Client: My target is a DUF371 domain-containing protein from the Asgard group, possibly just one domain of it.

Target sequence: MSMIRVIFSARGHENILSTHKSTMELTKEDYLTTAGTCIVGVRCSIALNDLSEEVLYIATKRATVIELEMRSGNIKEIVIGHGSPGLTYKDSVSMVARTSGYECDRTLMVGADKAAADLSRKFIDRIARSDVEIDCELRFLTGS

Starting minibinder, 73 residues: MSLATLVYIAMNGSEKAKRAAIKELVRRLGSSQEAQKEALAQVAKREGMTKQGARQTIDSVQEMMWEELQRQQ

Backbone model:
């Protein structure tokens, strides 16, 4: 089994609700209204199109496990899903984890075990504050 | 019923109303993600949505349409 790690950052925001039931999203944008119920991080240092061609190749495999770890202080969350052949990683603004199998240019992973609403309230309470640091790591695990 | 009204119901309606609105959106807009996105973007523009709000509305509606298309198979 091999693994590719991508280290990046995001920030909290006072308007994070994290109530969307099927997705969660990290965005490069610096603003958030309460209509953005899937967004759990802003000012993300990367979007999908910043990921390498090697990462995309691995992400197109259904067997690839994709883990997103988010940590703020001593509190962390991990969202786990998998790759899919239709992933493109073309989006320049966001990365979206989906509990469904829906693929579009914004999709980071499918079959995710958590949407925004499933993240712990302890974690959400920590990050629902302006400019709080969120340390992030993507892990792409190939199961050959 | 207008596309704008169907989108509003898909985002805000009861479970039953949402499903009916999504079935009608699928019927009118078809299965092409590009065609769906273009039509929904014009709705978002006409309704005066912010760029972020439009993107999230289009994303949610397209996913719901995709789910409906899976059920029809």

What is the site like?

Consultant: It spans strands and loops. The target offers positive charges at R98 and R106, negative ones at E25 and E29, aromatic rings at Y31 and Y102, and polar groups at H20, T33 and S100. The binder faces them mainly with helix 4. All structures and outcomes here are computed predictions, unconfirmed by experiment. Each trial makes one replacement in the best binder so far, called the reference.

Client: Might E67->S make this a weaker binder?

Consultant: Not weaker, just equivalent in the prediction, so the reference stays. E67, on helix 4, only grazes target S100, and serine holds no lasting contact. Binder Q56 gains hydrogen bonds to target T37, without evident benefit.

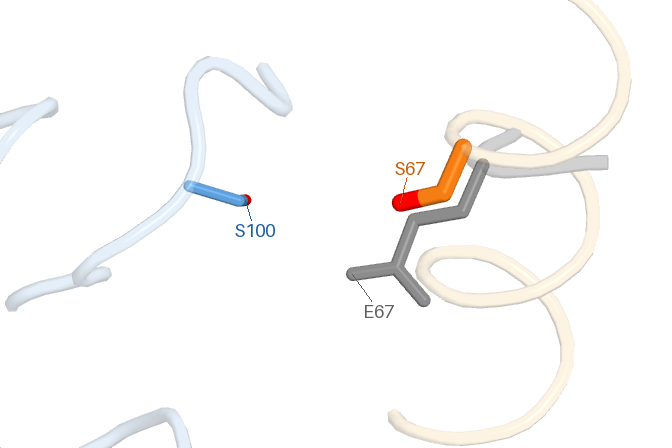
E67->S beside target S100, with the old side chain gray, the new one orange and target residues blue. Only one of the repeated predictions is pictured each time, with dashes for its possible hydrogen bonds; the text counts only contacts that most of the models share.

Client: I'm deciding whether to order D59->W. Does it bind better or worse than the reference?

Consultant: Far worse; predicted binding drops sharply. D59, on helix 4, forms salt bridges with target R98 and R106. With tryptophan, no reliable bound arrangement emerges. Presumably a bulky, neutral ring cannot stand in for a small carboxylate pairing with arginines.

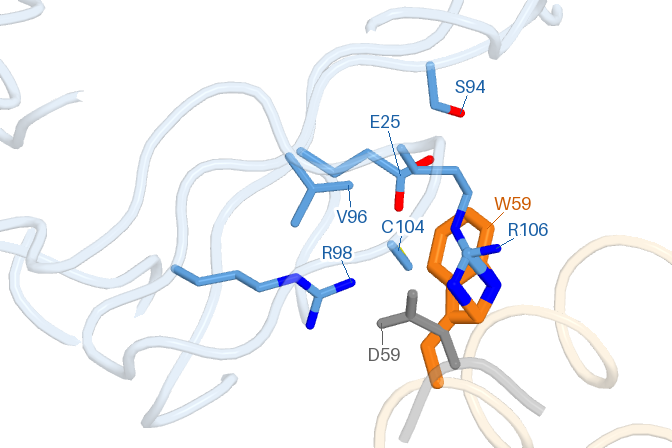
D59->W with target residues including V96, R98 and R106.

Client: Does Q52->H lose affinity for the target?

Consultant: Yes, predicted affinity is lost. Q52, on helix 4, hydrogen-bonds to target E29 and the backbone of Y31 and T33, while resting against Y31 and L32. Histidine keeps the E29 bond and the packing, and adds target I39, but loses the backbone bonds. New contacts from binder K51 and Q56 do not compensate, suggesting that glutamine's amide fits this loop's backbone better.

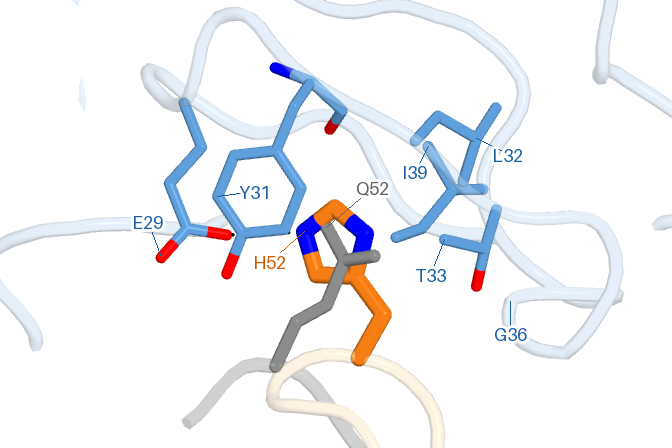
Q52->H among target E29, Y31, L32, T33 and I39.

Client: Claim: Q33->Y and the reference bind about equally. True or false?

Consultant: False; the variant is predicted to bind worse. Binder Q33, on helix 3, lies against target Y102 and hydrogen-bonds to the backbone of E103. Tyrosine trades both for contact with target C104, while binder Q56 picks up target C38. That packing seems a poor substitute for glutamine's contacts.

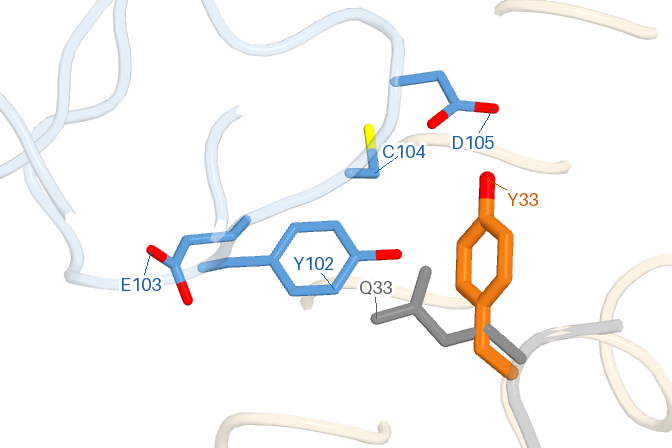
Q33->Y near target Y102, E103 and C104.

Client: Could you tell me whether R55->S weakens binding?

Consultant: Yes, it gives a weaker binder in the prediction. R55, on helix 4, forms a salt bridge with target E29 and lies against target R106 despite their like charges. Short serine loses the bridge and scarcely reaches R106, apparently offering nothing in return.

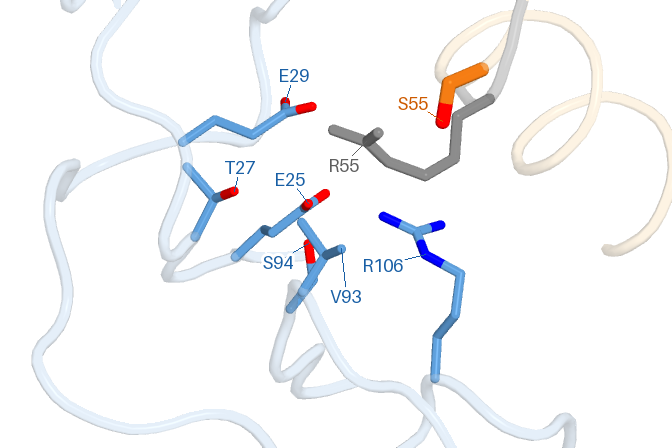
R55->S with target E25, E29 and R106.

Client: If I order the larger R55->W, should I expect better or worse binding?

Consultant: Worse; modelled binding drops. Tryptophan gives up arginine's contacts with target E29 and R106 and finds no stable partner. Binder Q52 also loses its hydrogen bond to target E29, although binder Q56 gains one to target H20. The ring may unsettle its neighbours.

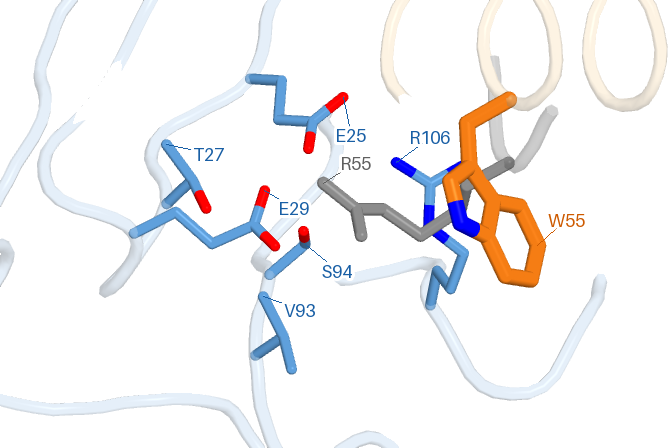
R55->W near target E25, E29 and R106.

Client: Does E67->H cost affinity?

Consultant: No, computed affinity is preserved, and the starting design remains the reference. Histidine brushes target S100 just as glutamate does. Together with the serine result, this suggests a peripheral position.

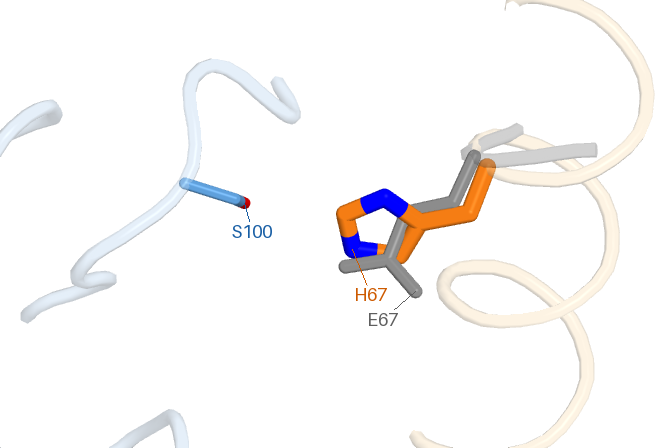
E67->H beside target S100.

Client: True or false: I9->T binds about as well as the reference?

Consultant: False; it is predicted to bind better, and T9 is carried forward. This helix 1 position goes from hydrophobic to smaller and more polar, but neither side chain has a persistent contact with the target. The contacts do not explain the gain.

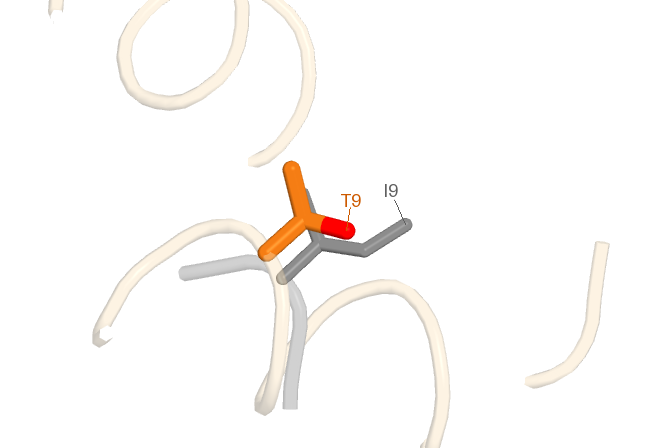
I9->T, with no target residue near enough to be drawn.

Client: I wonder whether S60->D makes the binder weaker.

Consultant: Not weaker; predicted to be stronger, in fact, so D60 joins T9 in the reference. S60, on helix 4, hydrogen-bonds to target H20. Aspartate keeps that bond and also packs against the histidine. Its carboxylate may be a better partner for the ring than a hydroxyl is.

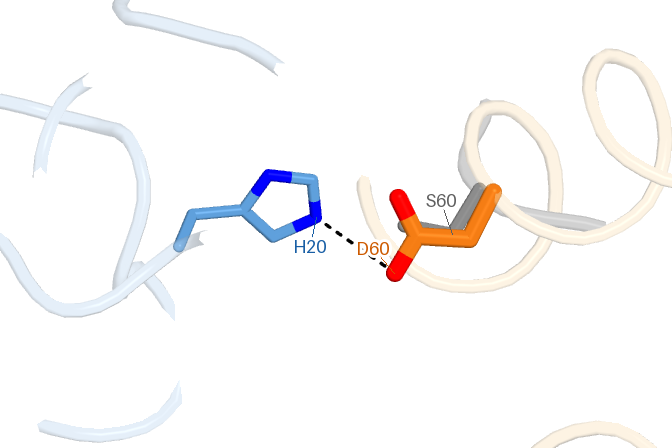
S60->D beside target H20.

Client: I'm considering ordering E63->W. Better or worse than the reference?

Consultant: Far worse; expected binding falls steeply. E63, on helix 4, makes a salt bridge with target R98, hydrogen-bonds to S100 and leans on Y102. Tryptophan touches target S22, S100 and Y102 but makes neither polar interaction. Its bulk probably suits this polar spot poorly.

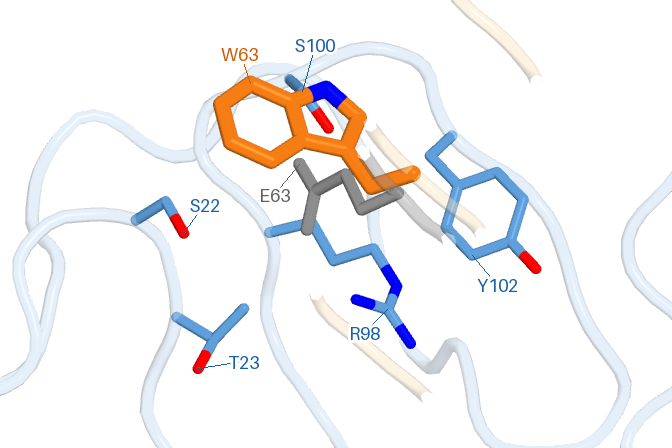
E63->W among target S22, R98, S100 and Y102.

Client: Does D59->F lose affinity?

Consultant: Yes, a great deal of predicted affinity is lost. Phenylalanine lies against target V96, R98 and R106, but aspartate's salt bridges are gone. Binder Q52, R55 and Q56 each lose some packing, though R55 gains a hydrogen bond to target S94. Both aromatic replacements point to a need for a compact negative charge here.

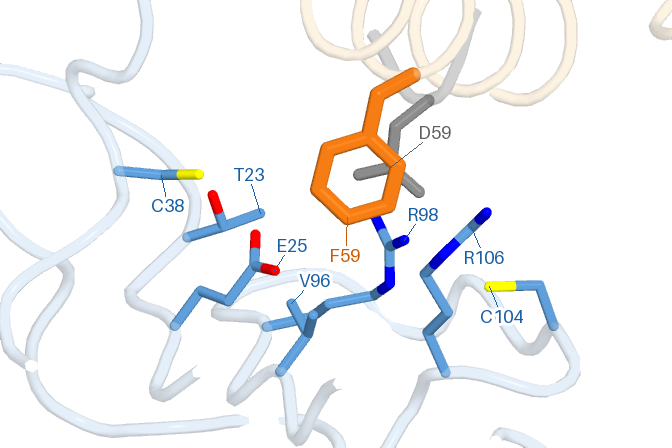
D59->F with target V96, R98 and R106.

Client: Claim: Q62->Y leaves binding about the same. True or false?

Consultant: False; modelled binding is far worse. Q62, on helix 4, only skims target Y102. Tyrosine packs against that ring, but binder Q33 loses both its own Y102 contact and its bond to the backbone of target E103. The new ring may displace Q33, gaining a contact at the cost of more useful ones.

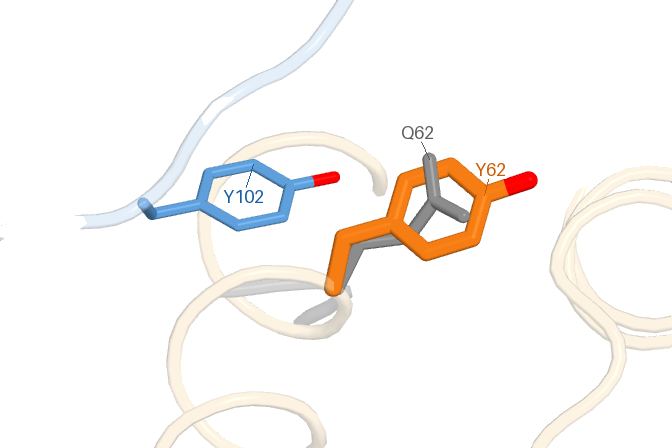
Q62->Y beside target Y102.

Client: Would R55->L make a weaker binder?

Consultant: Not weaker, just equivalent as computed, so R55 stays. In this reference, arginine bridges to target E25 and E29 and lies against R106, whereas leucine has no settled contact. Binder Q52 and Q56 both lose and gain contacts. The salt bridges therefore seem dispensable, at least here. The contacts do not explain why leucine fares better than serine or tryptophan, whose trials use an earlier reference.

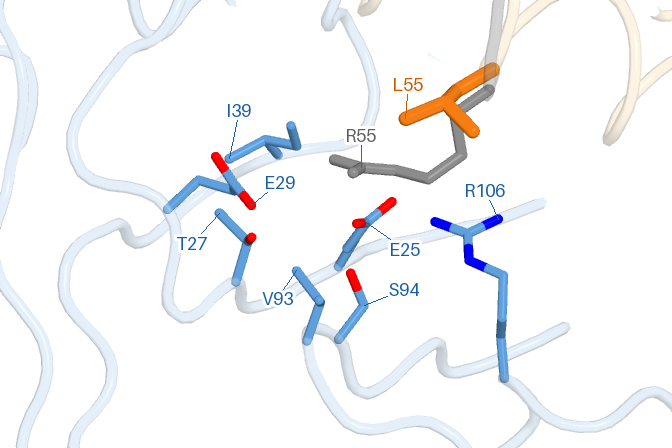
R55->L with target E25, E29 and R106.

Client: Before I order E63->S, does it bind better or worse?

Consultant: Worse; predicted binding drops. Serine still touches target Y102, but loses glutamate's salt bridge to R98 and hydrogen bond to S100. Although polar, it is probably too short to reach those partners.

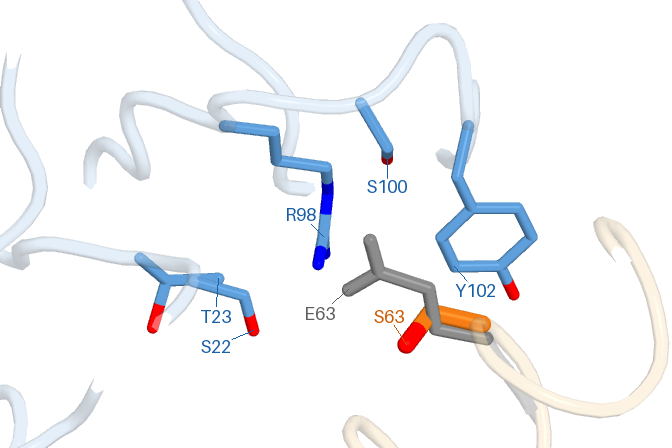
E63->S near target R98, S100 and Y102.

Client: Is affinity lost with W66->Y?

Consultant: Yes, modelled affinity falls. W66, on helix 4, covers target G101 and Y102. Tyrosine keeps both contacts and adds a hydrogen bond to the G101 backbone, while binder Q62 gains packing against target Y102. Those changes do not account for a loss, but tryptophan's broader ring may cover the loop better.

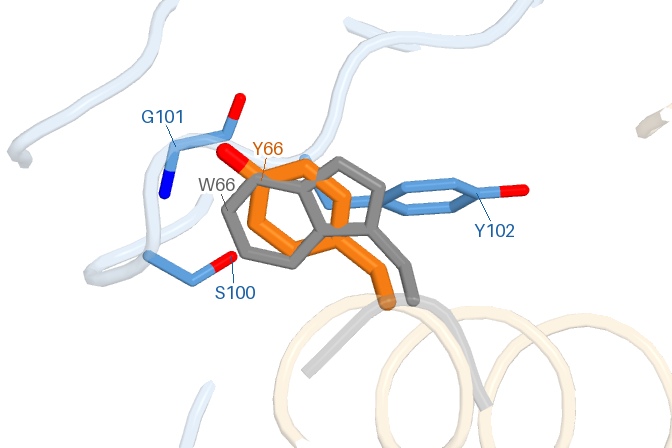
W66->Y with target S100, G101 and Y102.

Client: Suppose I say E63->L and the reference bind about equally. Is that true?

Consultant: No; the variant is expected to bind worse. Leucine retains the contact with target Y102 but cannot reproduce glutamate's bonds to R98 and S100. Hydrophobic contact alone appears insufficient here.

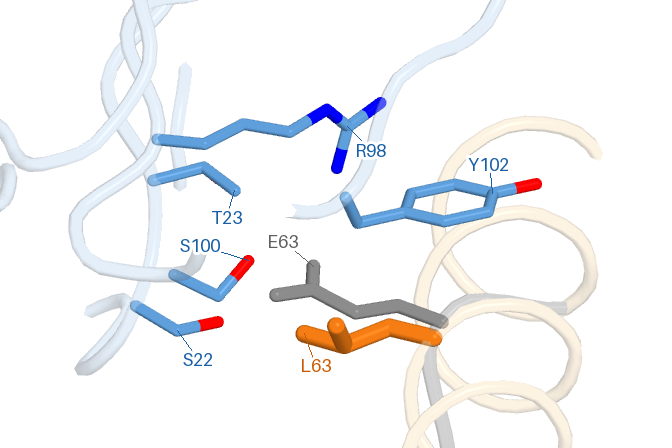
E63->L near target R98, S100 and Y102.

Client: Might T50->D weaken the binder?

Consultant: No, it is predicted to strengthen binding, and D50 enters the reference alongside T9 and D60. T50 sits in a binder loop with no sustained target contact. Aspartate hydrogen-bonds to target T33 and rests against it. Binder Q56 trades packing against target G36 for contact with H20 and a bond to the C38 backbone, and binder Q62 settles against target Y102. The gain may reflect both the new anchor and these adjustments.

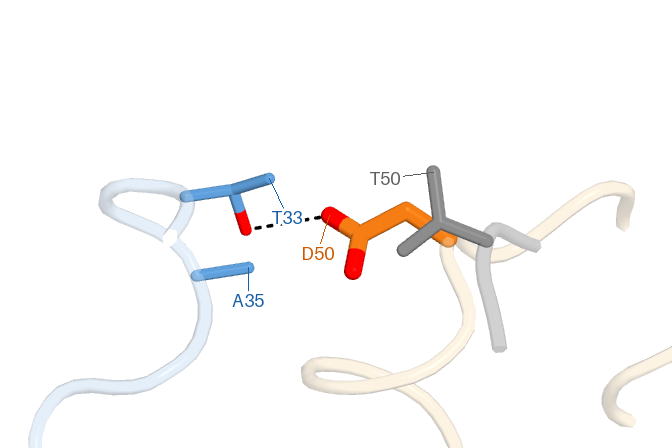
T50->D beside target T33 and A35.

Client: I'm weighing an order for E63->Q. Better or worse?

Consultant: Neither; predicted binding is about the same, and E63 stays. Glutamine loses the salt bridge to target R98, but keeps the S100 hydrogen bond and packs against S100 and Y102. Tryptophan, serine and leucine all lose that bond, so reach and hydrogen bonding seem more important here than charge.

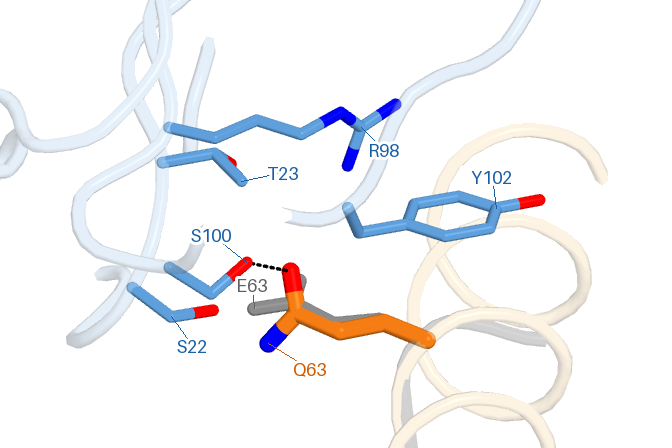
E63->Q among target R98, S100 and Y102.

Client: Does E67->D lose affinity?

Consultant: No, expected affinity is preserved, and the reference is unchanged. The shorter aspartate gives up glutamate's faint touch on target S100, which appears to contribute little.

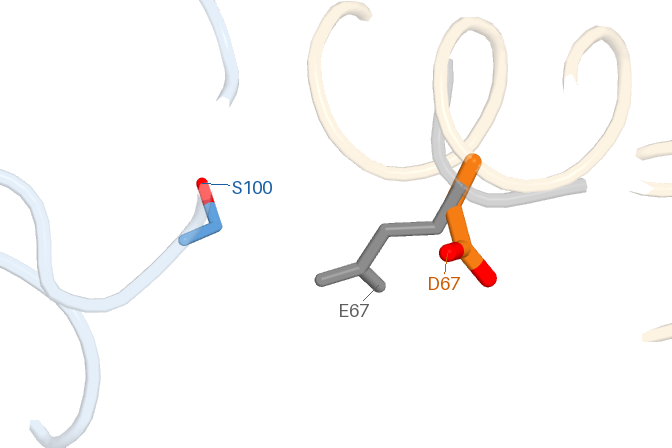
E67->D beside target S100.

Client: Which design comes out best overall?

Consultant: The one carrying I9->T, S60->D and T50->D. It is predicted to bind far better than the start, with a confidently modelled interface.

Final sequence: MSLATLVYTAMNGSEKAKRAAIKELVRRLGSSQEAQKEALAQVAKREGMDKQGARQTIDDVQEMMWEELQRQQ

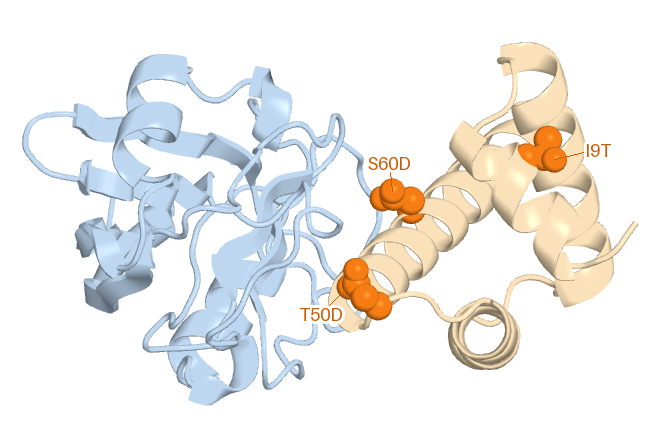
The final complex, with the target pale blue, the binder pale orange and the side chains changed by I9->T, T50->D and S60->D as orange spheres.

Client: What does this target want from a binder?

Consultant: The predictions favor a largely polar face on helix 4, with a small acidic residue at binder position 59 pairing with target R98 and R106. At binder position 63, they favor glutamate or glutamine, long enough to hydrogen-bond to target S100. Glutamines suit binder positions 52 and 33, where they bond to the backbone of target loops, and tryptophan is preferred to tyrosine at 66, over target G101 and Y102.

Aspartates at binder positions 50 and 60 improve predicted binding and engage target T33 and H20, respectively. Threonine is favored at binder position 9 for reasons the contacts leave open. Binder Q56 touches target H20, T37 and C38, but no trial tests its importance. Binder position 67 tolerates every replacement tried, and 55 accepts arginine or leucine.

The predictions argue most strongly against tryptophan or phenylalanine at binder position 59, tryptophan at 63 and tyrosine at 62. They also disfavor serine or leucine at 63, serine or tryptophan at 55, histidine at 52 and tyrosine at 33. At this site, a ring that adds packing at the expense of established polar contacts tends to lower predicted affinity.